# Paired mutations in a minibinder against a Bacillota sigma factor domain protein

The binder covered a mostly helical surface of its target, the RNA polymerase sigma factor 70 region 4 type 2 domain-containing protein from Bacillota. There, hydrophobic side chains bordered by charged residues met the first helix of the 81-residue minibinder.

Target sequence: MNFEEYIRKVYTIAFRLTGDETTAKDVASLAIDKNANIVKENIDSNILHITIKEVCGIFLTEYSIFSSESFYNKNNTTIQNKLMNLEPLSRTAVVWKDIMGYNMKDLETISNCPKSKLYEKLNKARKNLIHF

Starting binder: MTPAERRAERKHRRFRAAMRHYFSGAYLLIMVEDELAATLARGGPGREIERIERRIRRIAPINAVAEPEPLRIFEMPDDAD

The two are predicted to dock like this:
Amino acid sequence: MNFEEYIRKVYTIAFRLTGDETTAKDVASLAIDKNANIVKENIDSNILHITIKEVCGIFLTEYSIFSSESFYNKNNTTIQNKLMNLEPLSRTAVVWKDIMGYNMKDLETISNCPKSKLYEKLNKARKNLIHF
Amino acid sequence: MTPAERRAERKHRRFRAAMRHYFSGAYLLIMVEDELAATLARGGPGREIERIERRIRRIAPINAVAEPEPLRIFEMPDDAD
């Protein structure tokens, strides 16, 4: 993928997690800057995977509490509002597994949550998203 | 400041400016693509769909068209690996 596609994809994931334009810019910016030394003209899937892992880590450690309470935006789309109704970790699991198709083993490390519990949260989140 | 340091600083500024520009476009695209997905899901008229699609093309020329991501998660099989 080219640089524009990389930036757009990283921002999109940050927005799906945070639900706020400014907060998503901050999270995406930080993740991309931390990986700027490996960003090249032609960005492969591994570079994207590393950057999205960083986005999720930043969100869960620094932004998840404020994102759930202080950054809820009533002007968000129906899809984004459904995501914002999920707990931060459940939302991260949906984004990681169902949007990006990544392995839950890496999310276990990022979240410090056992894989079995992450799958339980993911399954509950999937049911909530389908029925609402 | 050395000439090498000045070149690195200009490169860094250009990188950040490009990033900020793409973020604004990405935000608008998310909003309009979600609107399209919602319109399709409720069976909205073709005229409305065409208007939204024209707006997407203005924001994100040919190479940036993307599927609505949340809708795809309902079609993917569970991967237990």

All structures and outcomes were computed, and none was confirmed by experiment. Each variant was made from and compared with the incumbent, the best design so far. Residues belong to the binder unless assigned to the target.

## Alanine 64 to tyrosine, glutamate 67 to tyrosine

The variant ranked better and became the incumbent. Neither position, both on the second helix, touched the target steadily before or after. Target Arg8 exchanged its contact with Leu29 for packing against Pro61 and a hydrogen bond to the Gly25 backbone, suggesting an indirect effect.

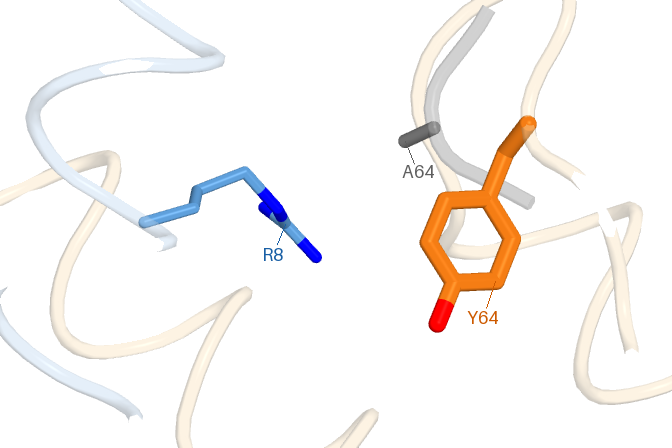
Alanine 64 to tyrosine with target Arg8, showing the old side chain in gray, the new in orange and the target in blue. Here and below, any dashes link polar atoms that lie close in one sampled model; only those that persist from model to model count as bonds in the text.

## Phenylalanine 23 to leucine, methionine 76 to valine

Computed binding held about level, and the incumbent stayed. Phe23 had lain against target Ile7, Tyr11, Lys25, Ala28, Ser29 and Ile32, whereas the smaller leucine reached only Ile7 and Tyr11. Loop position 76 remained unengaged. A new salt bridge from Lys11 to target Glu41 may have offset the lost packing.

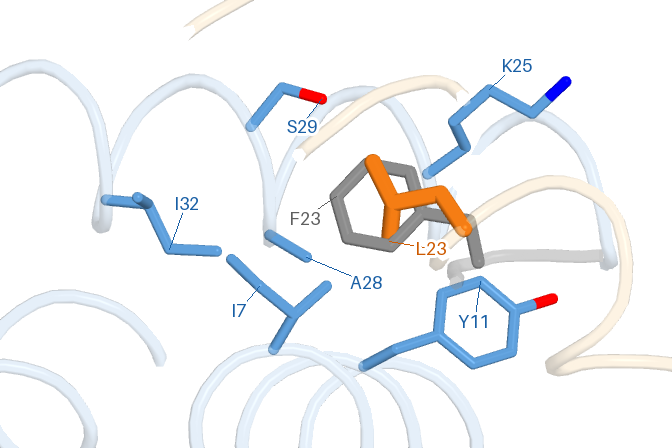
Phenylalanine 23 to leucine with target Ile7, Tyr11 and Ile32.

## Methionine 31 to tyrosine, alanine 37 to leucine

This pair ranked far worse and was dropped. On the first helix, Met31 had rested against target Phe15 and Thr77, while Ala37 grazed target Ile79. The larger replacements may have crowded this region, but the variant could not be placed reliably.

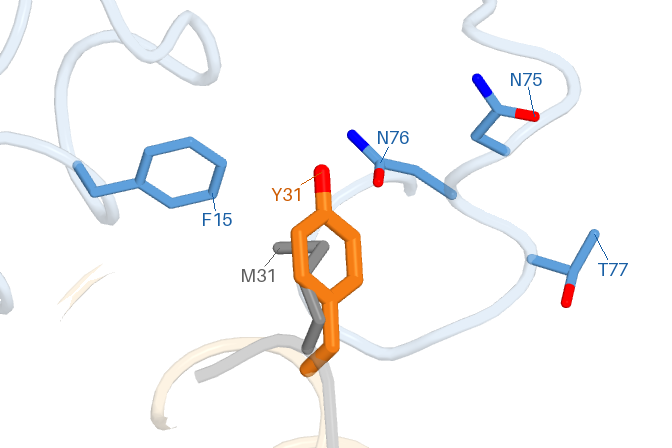
Methionine 31 to tyrosine with target Phe15, Asn75 and Thr77.

## Phenylalanine 23 to leucine, tyrosine 27 to phenylalanine

These mutations were predicted to be neutral and were not kept. Leu23 again reached only target Ile7 and Tyr11. Phe27 preserved the tyrosine's packing with target Tyr11, Phe15 and Glu21, suggesting that the hydroxyl contributed little.

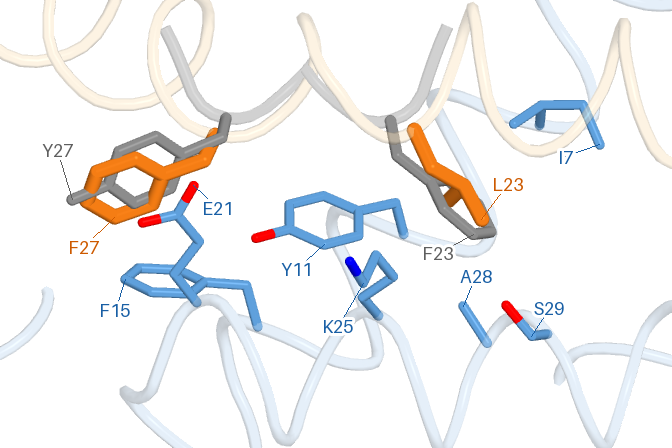
Phenylalanine 23 to leucine and tyrosine 27 to phenylalanine with target Ile7, Tyr11 and Phe15.

## Isoleucine 30 to methionine, aspartate 34 to alanine

Computed binding went down sharply, leaving the incumbent in place. Ile30 had fitted against target Tyr11, Thr12 and Phe15. A helical turn away, Asp34 had formed a salt bridge with target Arg16 and a hydrogen bond to target Thr77, neither possible for alanine's methyl group. The variant's placement was uncertain, and either mutation could have been responsible.

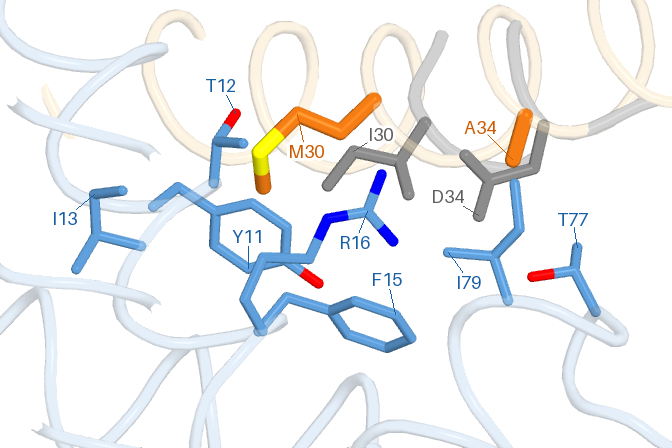
Isoleucine 30 to methionine and aspartate 34 to alanine, overlaid on the earlier pose, with target Tyr11, Arg16 and Thr77.

## Lysine 11 to leucine, phenylalanine 74 to tyrosine

The variant ranked worse and was set aside. Position 11 made no lasting contact in either form. On the second helix, Phe74 had touched target Leu129 and Ile130; tyrosine kept the former and hydrogen-bonded to target Asp98 as the binder shifted. Lost hydrophobic packing may have outweighed that bond.

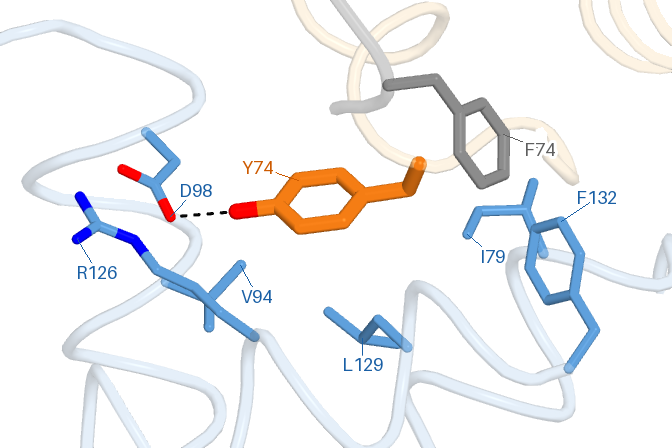
Phenylalanine 74 to tyrosine with target Asp98 and Leu129, the old binder overlaid on the new pose.

## Alanine 60 to valine, isoleucine 73 to arginine

Predicted to be deleterious, this pair was discarded. Val60 brushed target Arg8, where alanine had made no steady contact. Arg73 lost isoleucine's packing against target Val94 and Ile99, and the binder moved. A charged side chain probably suited those nonpolar partners poorly.

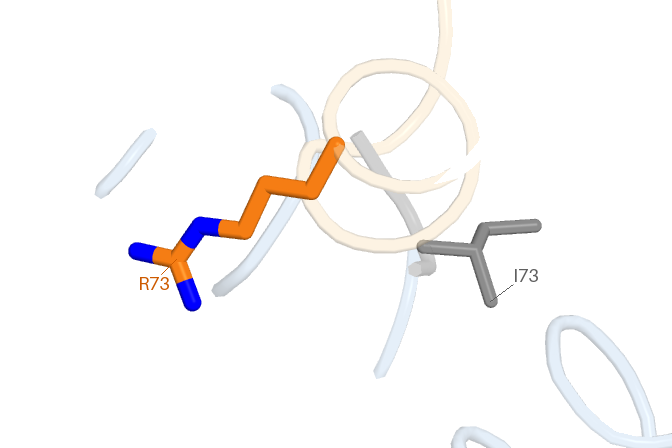
Isoleucine 73 to arginine, the old binder overlaid on the new pose, with no target residue nearby.

## Methionine 19 to leucine, asparagine 63 to methionine

Computed binding went up, and both mutations were carried forward. On the first helix, Leu19 retained methionine's contacts with target Ser29 and Ile32 but traded target Ile7 for Phe3. Unlike asparagine, the longer Met63 reached target Arg8 from the second helix. The pose shifted, and His12 and Phe15 engaged target Asp33. Either mutation could have improved the fit.

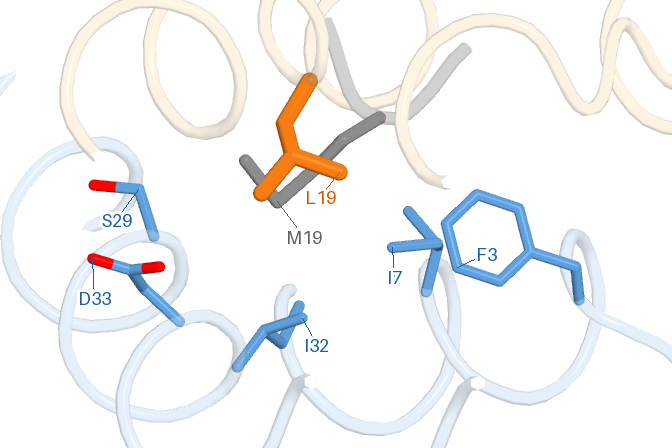
Methionine 19 to leucine with target Phe3, Ile7, Ser29 and Ile32.

## Arginine 20 to tyrosine, tyrosine 64 to alanine

This variant ranked far better and replaced the incumbent. Arg20 had only skimmed target Lys25, whereas Tyr20 packed against target Lys25 and Asp26. Restoring Ala64 removed a marginal contact with target Glu4, which gained a hydrogen bond from Tyr22. A neutral ring plausibly suited the lysine better than another positive charge, although the mutations were not tested separately.

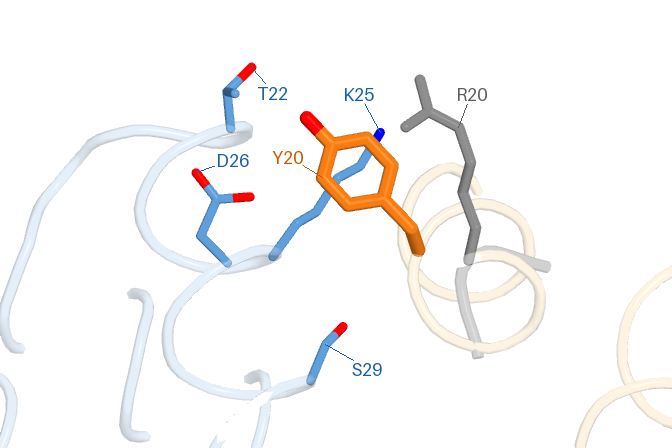
Arginine 20 to tyrosine with target Lys25 and Asp26.

## Phenylalanine 15 to tryptophan, methionine 63 to glutamine

The pair was predicted to be strongly deleterious and was rejected. Trp15 kept phenylalanine's packing with target Phe3 and Ile32 and hydrogen-bonded to target Asp33, but the binder shifted and His12 lost that aspartate. Gln63 gave up target Arg8 and merely grazed target Glu4. Added bulk at 15 or polarity at 63 may have disturbed the fit.

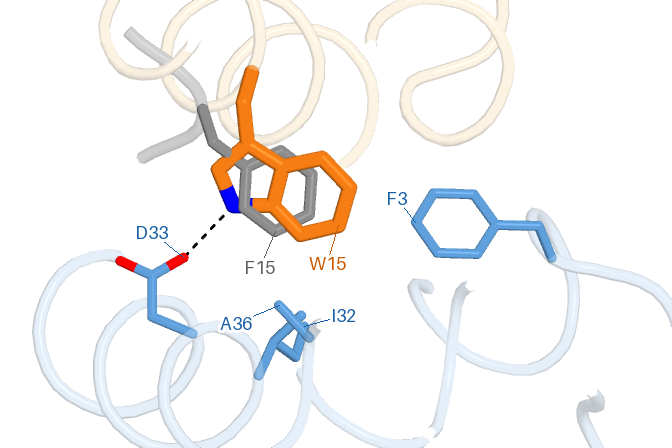
Phenylalanine 15 to tryptophan with target Phe3, Ile32 and Asp33.

## Tyrosine 22 to tryptophan, aspartate 34 to asparagine

Computed binding fell steeply, so the incumbent stood. Trp22 still lay against target Glu4, Ile7 and Arg8 but lacked tyrosine's hydrogen bond to the glutamate. Uncharged Asn34 lost the salt bridge to target Arg16 and the hydrogen bond to target Thr77. Packing persisted at both positions, pointing to the polar bonds as the likely cost.

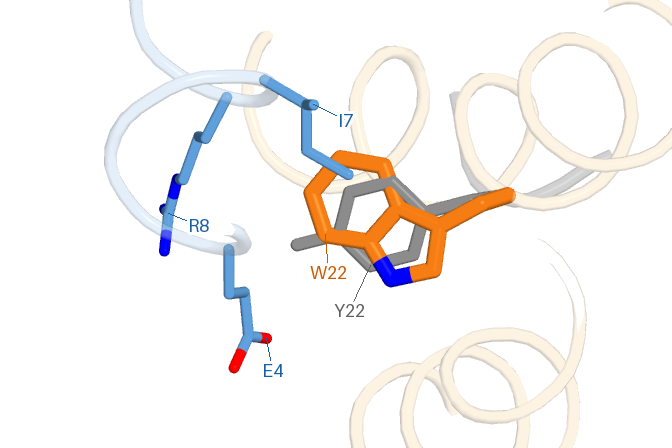
Tyrosine 22 to tryptophan with target Glu4, Ile7 and Arg8.

## Histidine 12 to glutamate, aspartate 78 to lysine

The variant ranked far worse and was not retained. His12 had hydrogen-bonded to target Asp33, and loop residue Asp78 had paired with target Lys40. Neither replacement held a contact in the shifted pose. Each carried the same charge as the former partner, making repulsion a plausible cause.

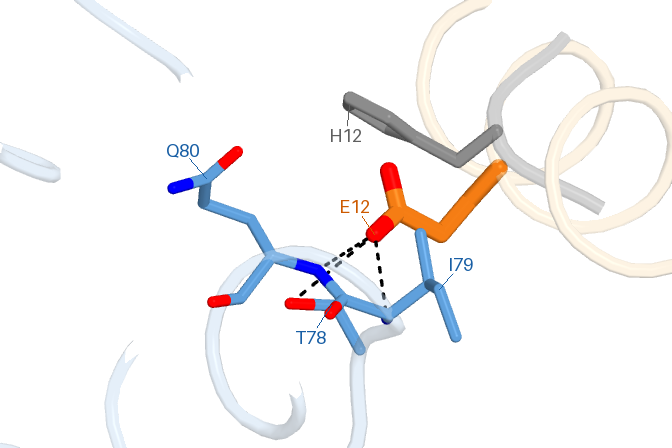
Histidine 12 to glutamate with target Thr78, Ile79 and Gln80, the old binder overlaid on the new pose.

## Arginine 16 to tyrosine, phenylalanine 74 to lysine

A large drop in computed binding excluded this pair. Tyr16 maintained arginine's packing with target Ser29 and Asp33 but could not form its salt bridge to the latter. In this incumbent, Phe74 sat against target Phe3, Val39 and Lys40; lysine made no steady contact. Tyr67 also lost its packing with target Phe3. Both electrostatic and hydrophobic losses may have contributed.

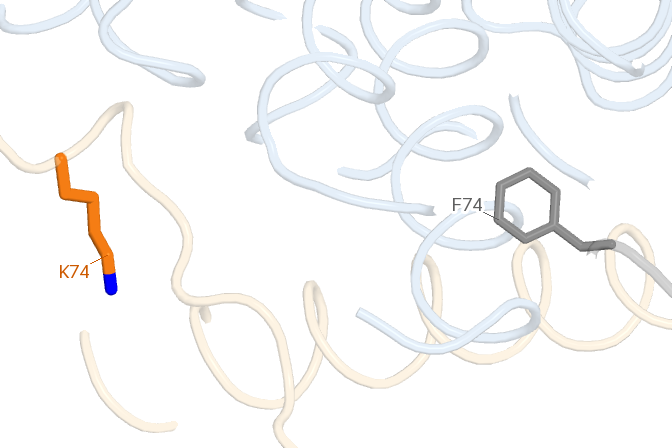
Phenylalanine 74 to lysine, the old binder overlaid on the new pose, with no target residue nearby.

## Leucine 19 to valine, tyrosine 20 to methionine

This combination ranked far worse and was dropped. The shorter Val19 kept target Ile7 and Ile32, which leucine touched in the incumbent, but lost target Ser29. Met20 replaced tyrosine's packing with glancing contacts to target Lys25 and Ser29. The binder moved and His12 left target Asp33, perhaps reflecting a less snugly seated helix.

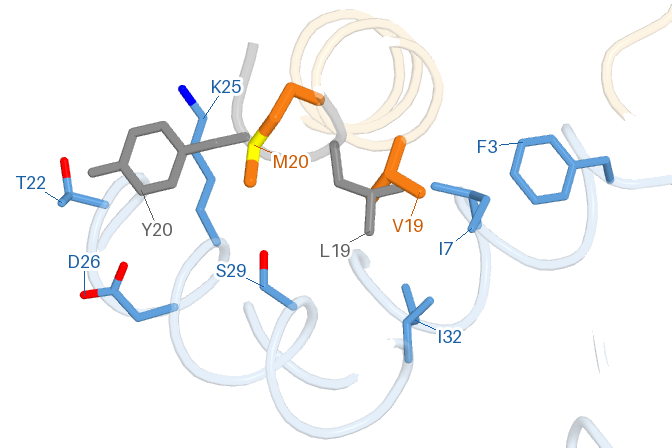
Leucine 19 to valine and tyrosine 20 to methionine with target Ile7, Lys25, Ser29 and Ile32.

## Glutamate 9 to alanine, phenylalanine 74 to leucine

The predicted effect was neutral, and the incumbent remained. Position 9 had no stable partner either way. Leu74 lost a backbone hydrogen bond to target Lys40 but covered target Phe3, Ala36, Val39 and Lys40, suggesting that an aliphatic side chain could stand in for the ring.

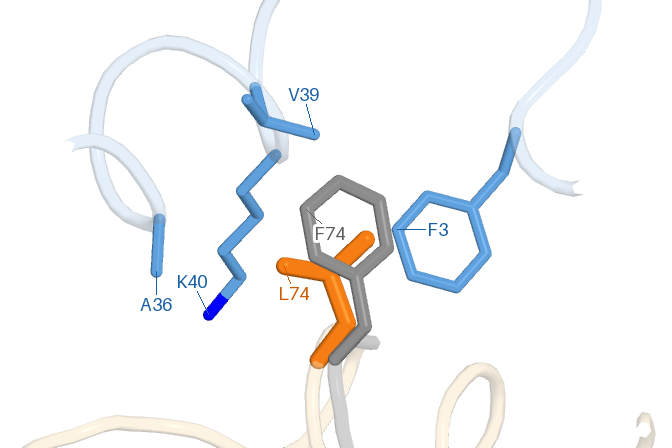
Phenylalanine 74 to leucine with target Phe3, Ala36, Val39 and Lys40.

## Phenylalanine 23 to tryptophan, tyrosine 27 to phenylalanine

The variant ranked about the same and was not adopted. Both new rings preserved their predecessors' packing, and Trp23 added a hydrogen bond to the backbone of target Ile7. Binder Phe15 lost contact with target Ile32 and Asp33, possibly cancelling any gain.

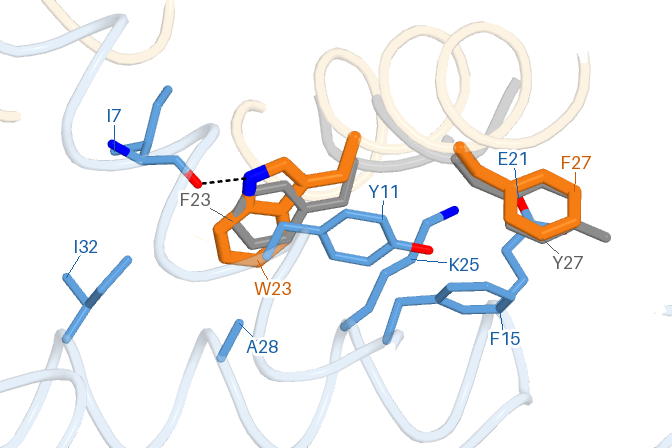
Phenylalanine 23 to tryptophan and tyrosine 27 to phenylalanine with target Ile7, Tyr11 and Phe15.

## The resulting design

The best design overall was the variant that introduced Tyr20 and restored Ala64. It ranked far better than the start, differing from it by Leu19, Tyr20, Met63 and Tyr67, and its interface was predicted with confidence.

Final binder: MTPAERRAERKHRRFRAALYHYFSGAYLLIMVEDELAATLARGGPGREIERIERRIRRIAPIMAVAYPEPLRIFEMPDDAD

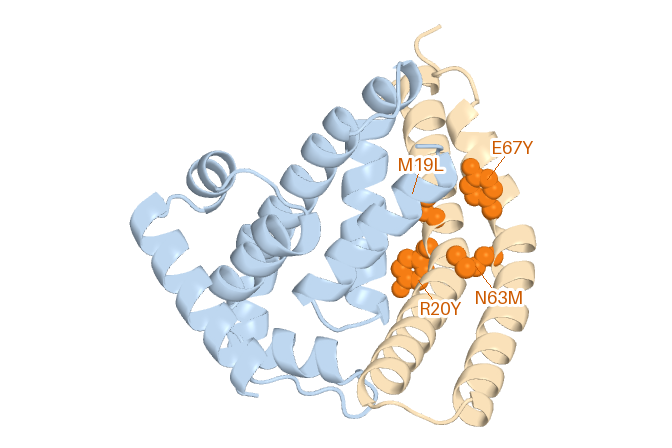
The final complex, with the target pale blue, the binder pale orange and side chains that differ from the start as orange spheres.

## What the target wants from a binder

The predictions favored a first helix presenting a hydrophobic face, including Phe15, Leu19, Phe23, Tyr27 and Ile30, with Tyr20 covering target Lys25 and Asp26. The second helix added Met63 against target Arg8, and Tyr67 and Phe74 around target Phe3. Leucine or tryptophan was tolerated at 23, phenylalanine at 27 and leucine at 74.

Around this core, they favored complementary polar groups: His12 and Arg16 for target Asp33, Tyr22 for target Glu4, Asp34 for target Arg16 and Thr77, and Asp78 for target Lys40.

Because mutations came in pairs, individual liabilities remained inferences. The predictions argued against breaking those polar pairings, enlarging positions 15, 31 or 37, shortening 19, removing the ring at 20, or placing charge at 73 or 74.